# Nanobody substitutions against a DUF190 protein

The target is a DUF190 domain-containing protein from Bacteroidota, possibly just one domain of it. Its site pairs a helical surface, bearing acidic side chains, with a strand region that offers hydrophobic side chains and backbone hydrogen bonds.

Target sequence: MLQAQIFIDKDEVFGTQPLYEFIIQFLLKQNVAGATAFRGVIGFGEHHQLKRPDSLFSFDEPPMLITFIDEDEKVTDTLTALRKRVSSGFIVISKVDRFNM

Starting nanobody: QVQLVESVGGLVQPGDSLRLSCAASGPTSDVRAMAWFRQVPGKEREFVSHINRRGNTLYADSVEGRFTISRDSAKRTVYLQMNTLAPEDTAAYYCAASILRPISDDRYELDYSWGQGTLVTVSS

All structures and binding changes here are predictions, not measurements. Numbering is sequential along each chain, not an antibody scheme. Substituted residues belong to the nanobody, and the residues they touch belong to the target. Each design is compared with its parent, the best so far, which stays in place unless a new one is named.

## Leu110→Met

Problem: Leu110, in CDR3, rests against the target's Thr76 and Ile93. Does Leu110→Met do anything to binding?

Solution: Yes, it weakens predicted binding. No reliable pose emerges, and the contacts do not explain why this conservative change fares poorly.

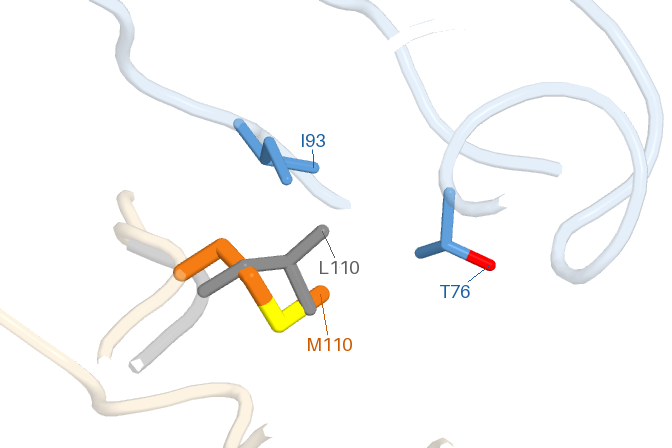
Leu110→Met beside Thr76 and Ile93, with the old side chain gray, the new one orange and target residues blue. In every panel, a dashed line is a polar contact in that particular model; only those that persist from model to model count as bonds in the text.

## Arg53→Pro, Tyr59→Arg, Tyr108→Val, Leu110→Ala

Problem: In CDR2, Arg53 grazes Glu73 and Tyr59 makes a backbone hydrogen bond to Lys84. In CDR3, Tyr108 pairs backbones with Ile93 and lies against Ile93 and Lys95, while Leu110 meets Thr76 and Ile93. Is this variant worse than the parent?

Solution: Yes, it is predicted to be worse, and its placement is uncertain. The smaller valine and alanine may leave Ile93 poorly covered.

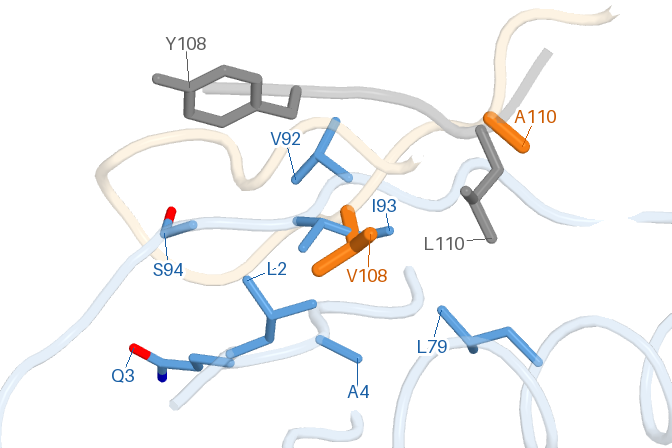
Tyr108→Val and Leu110→Ala near Leu79, Val92 and Ile93, overlaid on the earlier pose.

## Arg53→Ile, Arg54→Asn, Leu58→Ile, Tyr59→Trp

Problem: Along CDR2, Arg53 and Arg54 meet Glu73, Leu58 covers Thr80 and Ala81, and Tyr59 hydrogen-bonds to Lys84. Do these substitutions damage binding?

Solution: They do; predicted binding suffers, with no dependable pose. Removing positive charge beside Glu73 is one possible cause.

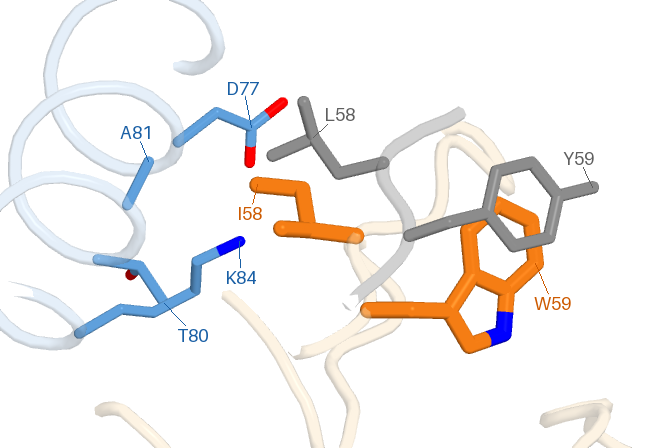
Leu58→Ile and Tyr59→Trp near Asp77, Thr80, Ala81 and Lys84.

## His50→Phe, Asn52→Gly, Leu100→Phe, Arg107→Tyr

Problem: CDR2's His50 and Asn52 hydrogen-bond to Asp77. In CDR3, Leu100 leans on Ile93, and Arg107 brushes Ile93 and Ser94. Which direction does binding move?

Solution: Downward, in the prediction, and the pose is unresolved. Neither phenylalanine nor glycine offers Asp77 a side-chain hydrogen bond, which may contribute.

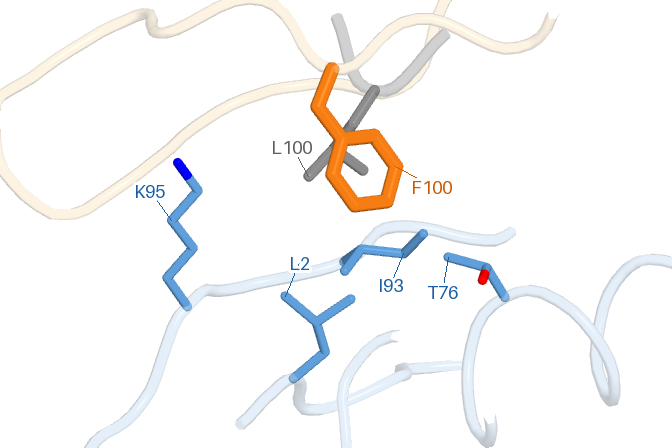
Leu100→Phe near Leu2, Thr76 and Ile93, overlaid on the earlier pose.

## Arg54→Lys, Asp106→Gly, Arg107→Val, Leu110→Met

Problem: Arg54 lies against Glu73, CDR3's Asp106 and Arg107 skim the strand around Ser94, and Leu110 meets Thr76 and Ile93. Do these substitutions affect binding at all?

Solution: Yes, they strengthen predicted binding, and all four enter the new parent. Val107 settles against Val92, while the other positions keep their partners. That hydrophobic contact may help, though its share is not isolated. Met110, unfavorable alone, is accommodated in this company.

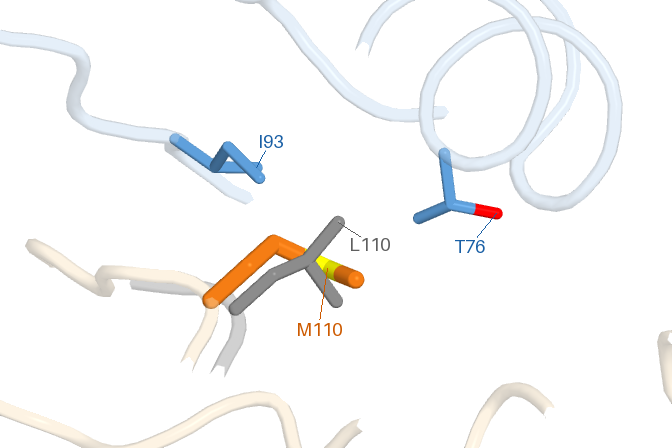
Leu110→Met beside Thr76 and Ile93.

## Leu100→Ser, Ile103→Leu, Tyr108→Phe, Tyr112→His

Problem: Within CDR3, Leu100 and Tyr108 cover Ile93, while Ile103 grazes Val92 and Tyr112 grazes Thr80. Does this variant bind worse than the parent?

Solution: Yes, far worse by prediction, with no trustworthy pose. Small, polar serine may be a poor partner for Ile93, though the other changes could contribute.

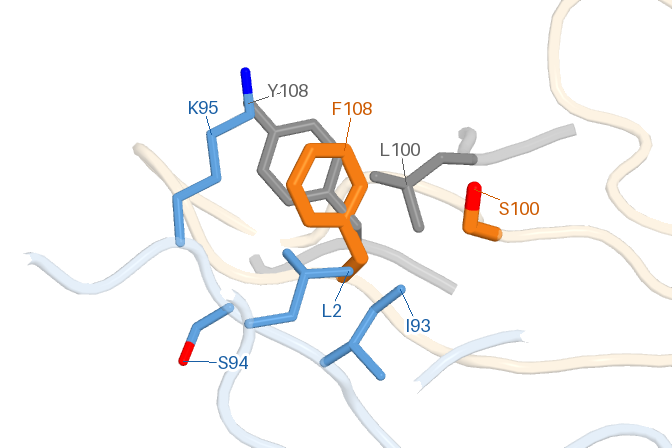
Tyr108→Phe and Leu100→Ser near Leu2, Ile93 and Lys95.

## Leu100→Val

Problem: Leu100 presses against Ile93. Does Leu100→Val harm binding?

Solution: It does; predicted binding suffers greatly, and the pose becomes uncertain. Valine is hydrophobic too, so leucine's reach and shape probably matter.

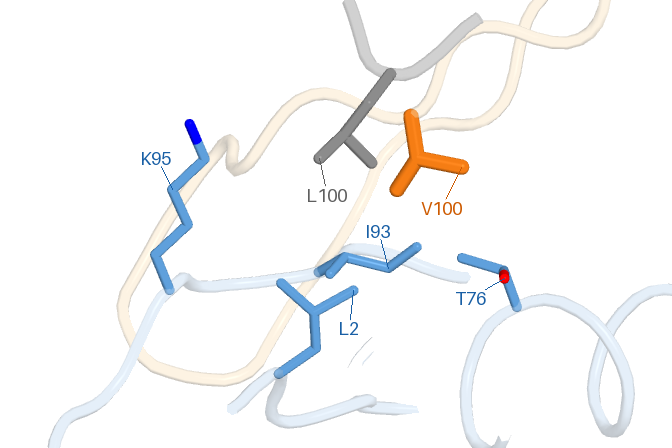
Leu100→Val near Leu2, Thr76 and Ile93, overlaid on the earlier pose.

## Leu100→Ile, Tyr108→Asn

Problem: Both old residues touch Ile93, and Tyr108 also reaches Lys95. Which way does this pair move binding?

Solution: Sharply downward in the model, without a settled pose. Isoleucine branches differently from leucine and asparagine lacks a ring, so either could spoil the fit.

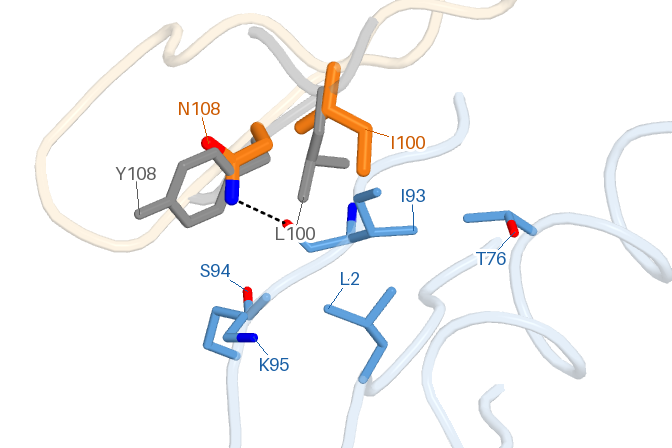
Tyr108→Asn and Leu100→Ile near Leu2, Ile93 and Lys95.

## Asn52→Asp, Leu100→Met

Problem: Asn52 hydrogen-bonds to Asp77, and Leu100 contacts Ile93. Do these substitutions change binding?

Solution: Yes, they greatly weaken predicted binding, leaving no reliable pose. Asp52 would be expected to repel Asp77, although methionine may also fit poorly.

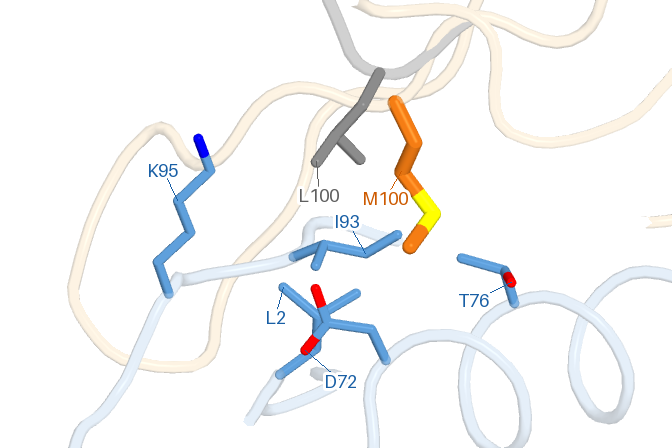
Leu100→Met near Leu2, Thr76 and Ile93, overlaid on the earlier pose.

## Arg32→Tyr, Asn56→Ser

Problem: CDR1's Arg32 forms a salt bridge with Asp72 but sits near the like charge of Lys95. CDR2's Asn56 brushes Asp77. Is this variant worse than the parent?

Solution: No, it is predicted to be better and becomes the parent. Tyr32 lies against Asp72 and Thr76, and Ser56 still brushes Asp77. Elsewhere, the binder's Arg53 gains salt bridges with Asp72 and Glu73, and its Leu100 reaches Leu2. The pair may relieve repulsion from Lys95 while letting Arg53 take over the acidic patch.

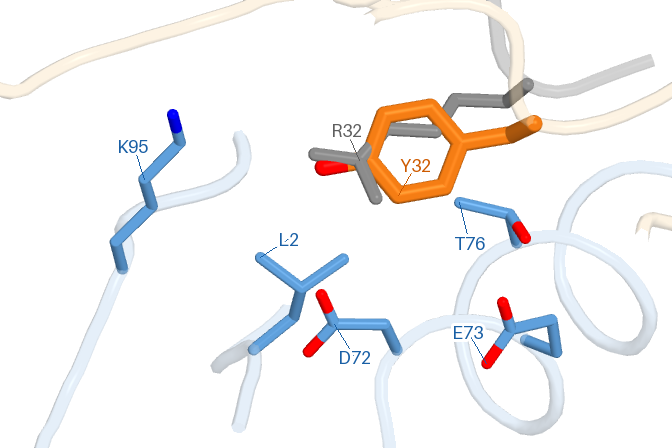
Arg32→Tyr near Asp72, Thr76 and Lys95.

## Asn52→Lys, Arg53→Tyr, Ile103→Leu, Tyr108→Thr

Problem: Asn52 hydrogen-bonds to Asp77, Arg53 bridges Asp72 and Glu73, Ile103 skims Val92, and Tyr108 covers Ile93 and Lys95. Do these substitutions damage binding?

Solution: They do, severely in the prediction, and the binder cannot be placed with confidence. Losing Arg53's salt bridges is one plausible cost among several.

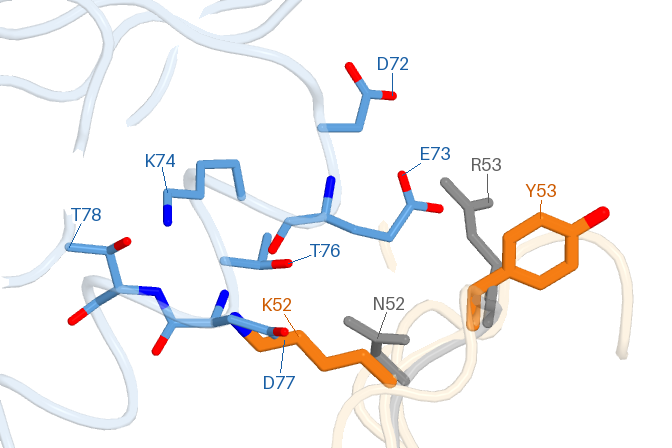
Asn52→Lys and Arg53→Tyr near Asp72, Glu73 and Asp77, overlaid on the earlier pose.

## His50→Lys, Arg53→His, Lys54→Arg, Ser56→Asn

Problem: His50 hydrogen-bonds to Asp77, which Ser56 grazes. Arg53 pairs with Asp72 and Glu73, and Lys54 touches Glu73. Where does binding go?

Solution: Steeply downward by prediction, with the pose in doubt. The changes may disrupt CDR2's polar contacts with the helical surface, but no single cause is isolated.

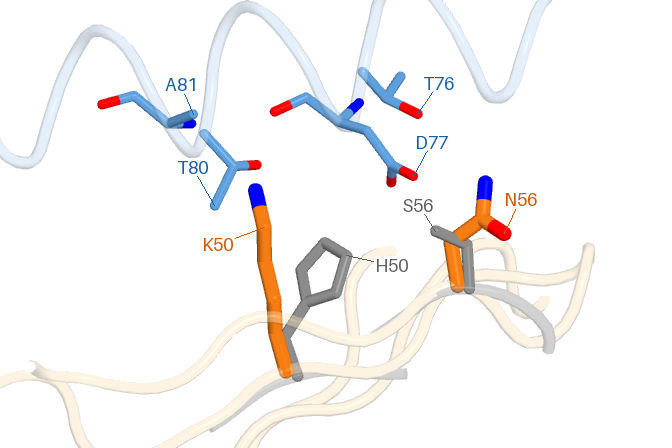
His50→Lys and Ser56→Asn near Asp77 and Thr80, overlaid on the earlier pose.

## Asn52→Arg

Problem: Asn52 nestles against Glu73 and Asp77, hydrogen-bonding to the latter. Does Asn52→Arg do anything to binding?

Solution: Yes, it greatly weakens predicted binding, and no clear pose remains. Despite its complementary charge, arginine is probably too long for a spot suited to a compact hydrogen-bond donor.

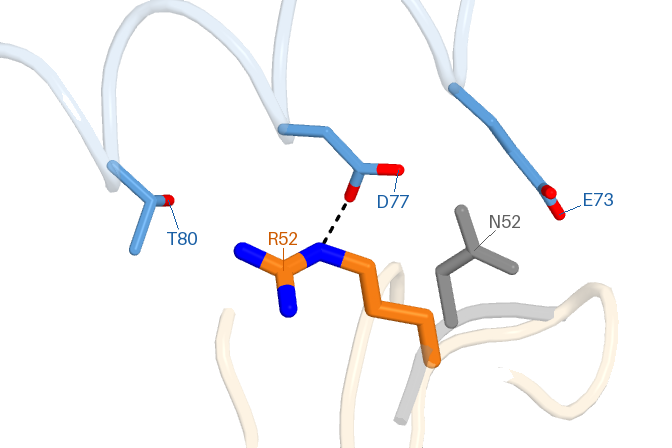
Asn52→Arg near Glu73, Asp77 and Thr80.

## Tyr32→Arg, Tyr108→Leu

Problem: Tyr32 rests on Asp72 and Thr76, and Tyr108 on Ile93 and Lys95. Is this variant a poorer binder than the parent?

Solution: Yes, it is predicted to be much poorer, with uncertain placement. Arg32 may restore the repulsion from Lys95, and Leu108 lacks a flat ring to lay along the strand.

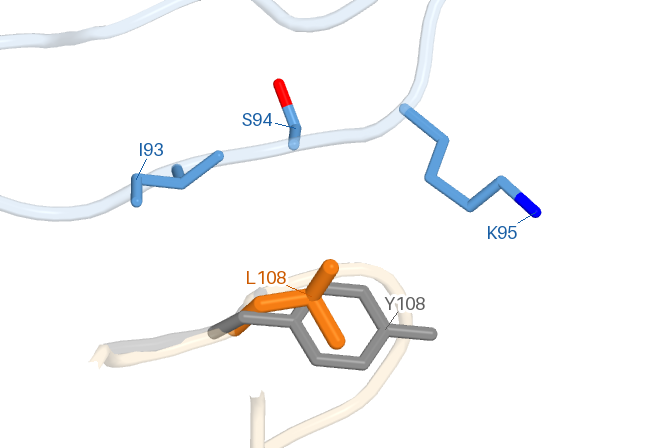
Tyr108→Leu near Ile93, Ser94 and Lys95.

## Tyr108→Phe

Problem: Tyr108 pairs backbones with Ile93 and lies against Ile93 and Lys95. Does Tyr108→Phe hurt binding?

Solution: It doesn't; predicted binding is stable, and the parent keeps tyrosine. Phe108 preserves the same contacts, suggesting that the hydroxyl is dispensable.

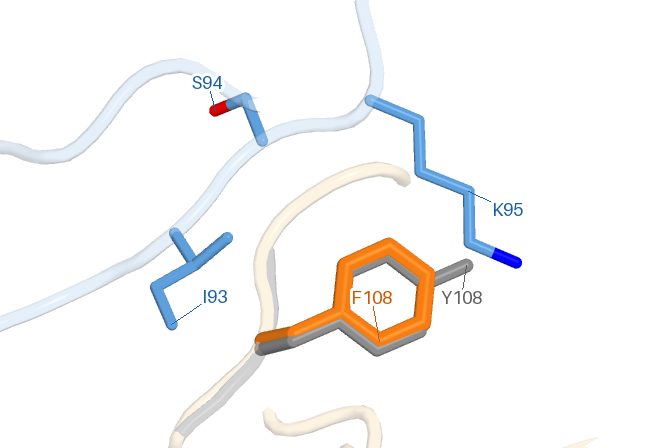
Tyr108→Phe near Ile93, Ser94 and Lys95.

## Ser98→Leu

Problem: CDR3's Ser98 has no steady contact with the target. Which direction does binding move with Ser98→Leu?

Solution: Upward in the model, making this the new parent. Leu98 only lightly touches Thr76 and Thr80. It may fill a gap or steady the loop, but such faint contacts do not fully explain the gain.

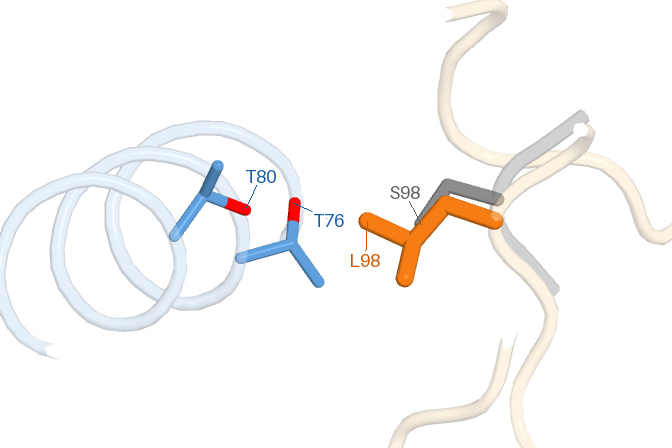
Ser98→Leu near Thr76 and Thr80.

## Lys54→Arg, Glu109→Arg

Problem: Lys54 lies against Glu73, and CDR3's Glu109 brushes Ile91. Does this pair affect binding at all?

Solution: Not really; it is predicted to be neutral and is not kept. Arg54 adds a salt bridge with Glu73 and Arg109 still brushes Ile91, but the binder's Leu58 loses contact with Asp77. Gain and loss may cancel.

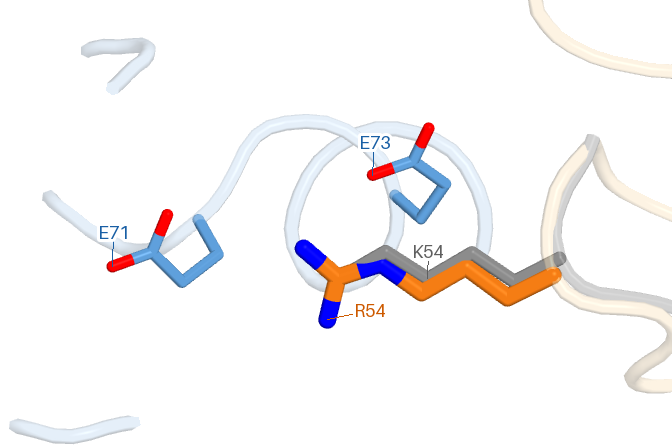
Lys54→Arg near Glu71 and Glu73.

## His50→Phe, Tyr108→Arg

Problem: His50 touches Thr80 and hydrogen-bonds to Asp77, while Tyr108 covers Ile93 and Lys95. Is this variant worse than the parent?

Solution: Yes, far worse by prediction, and without a dependable pose. Phe50 cannot donate the hydrogen bond, and Arg108 brings positive charge near Lys95; either could be responsible.

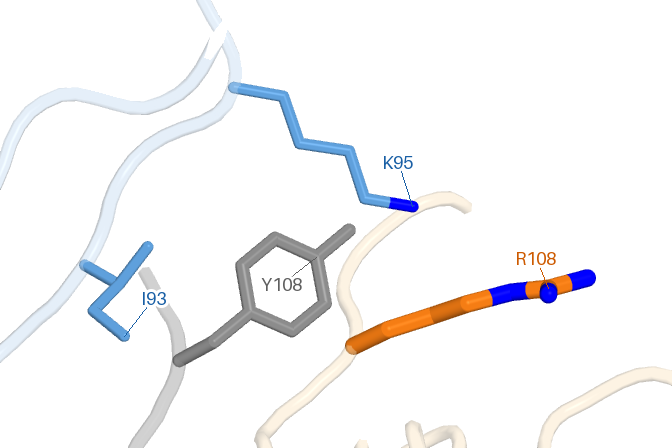
Tyr108→Arg near Ile93 and Lys95, overlaid on the earlier pose.

## Arg53→His

Problem: Arg53 forms salt bridges with Asp72 and Glu73. Does Arg53→His damage binding?

Solution: It does; predicted binding falls sharply, and the pose is unresolved. Shorter and mostly uncharged, histidine probably cannot engage both acids.

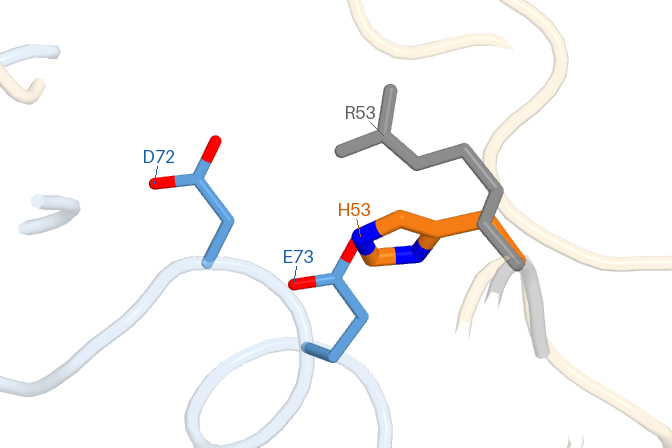
Arg53→His near Asp72 and Glu73, overlaid on the earlier pose.

## What this target wants from a binder

The best design carries Arg32→Tyr, Arg54→Lys, Asn56→Ser, Ser98→Leu, Asp106→Gly, Arg107→Val and Leu110→Met. It is predicted to bind far better than the start, with moderate confidence in its interface.

Final nanobody: QVQLVESVGGLVQPGDSLRLSCAASGPTSDVYAMAWFRQVPGKEREFVSHINRKGSTLYADSVEGRFTISRDSAKRTVYLQMNTLAPEDTAAYYCAALILRPISDGVYEMDYSWGQGTLVTVSS

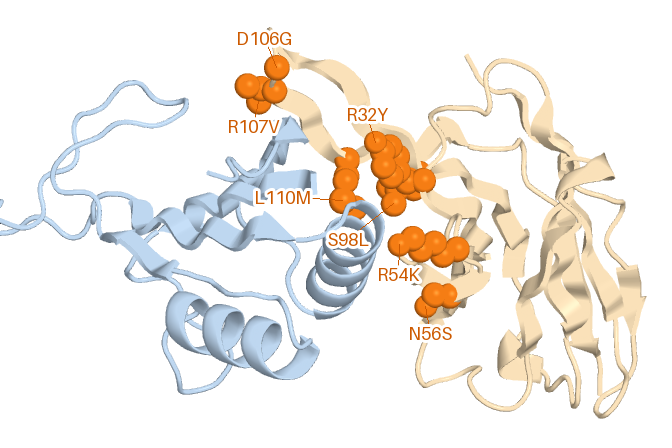
The final complex, with the target pale blue, the binder pale orange and side chains that differ from the start as orange spheres.

Against the helical surface, the predictions favor the binder's long, positive Arg53 at the target's Asp72 and Glu73, and compact hydrogen-bond donors, His50 and Asn52, at Asp77. Position 54 appears to accept lysine or arginine. The favored design also has uncharged Tyr32 beside Asp72 and Leu98 near Thr76 and Thr80. Its Phe47 and Leu58 cover Thr80, and its Tyr59 hydrogen-bonds to the target's Lys84.

Against the strands, they favor a closely fitted hydrophobic CDR3: Leu100 on the target's Leu2 and Ile93, Val107 on Val92, and an aromatic residue at 108 pairing backbones with Ile93. Met110 reaches Thr76, Leu79 and Ile93, but succeeds only alongside other changes.

The clearest things to avoid, each predicted to be costly alone, are valine at binder position 100, arginine at 52 and histidine at 53. Designs that replace His50 or remove the ring at 108 also fare poorly, though always with other substitutions present.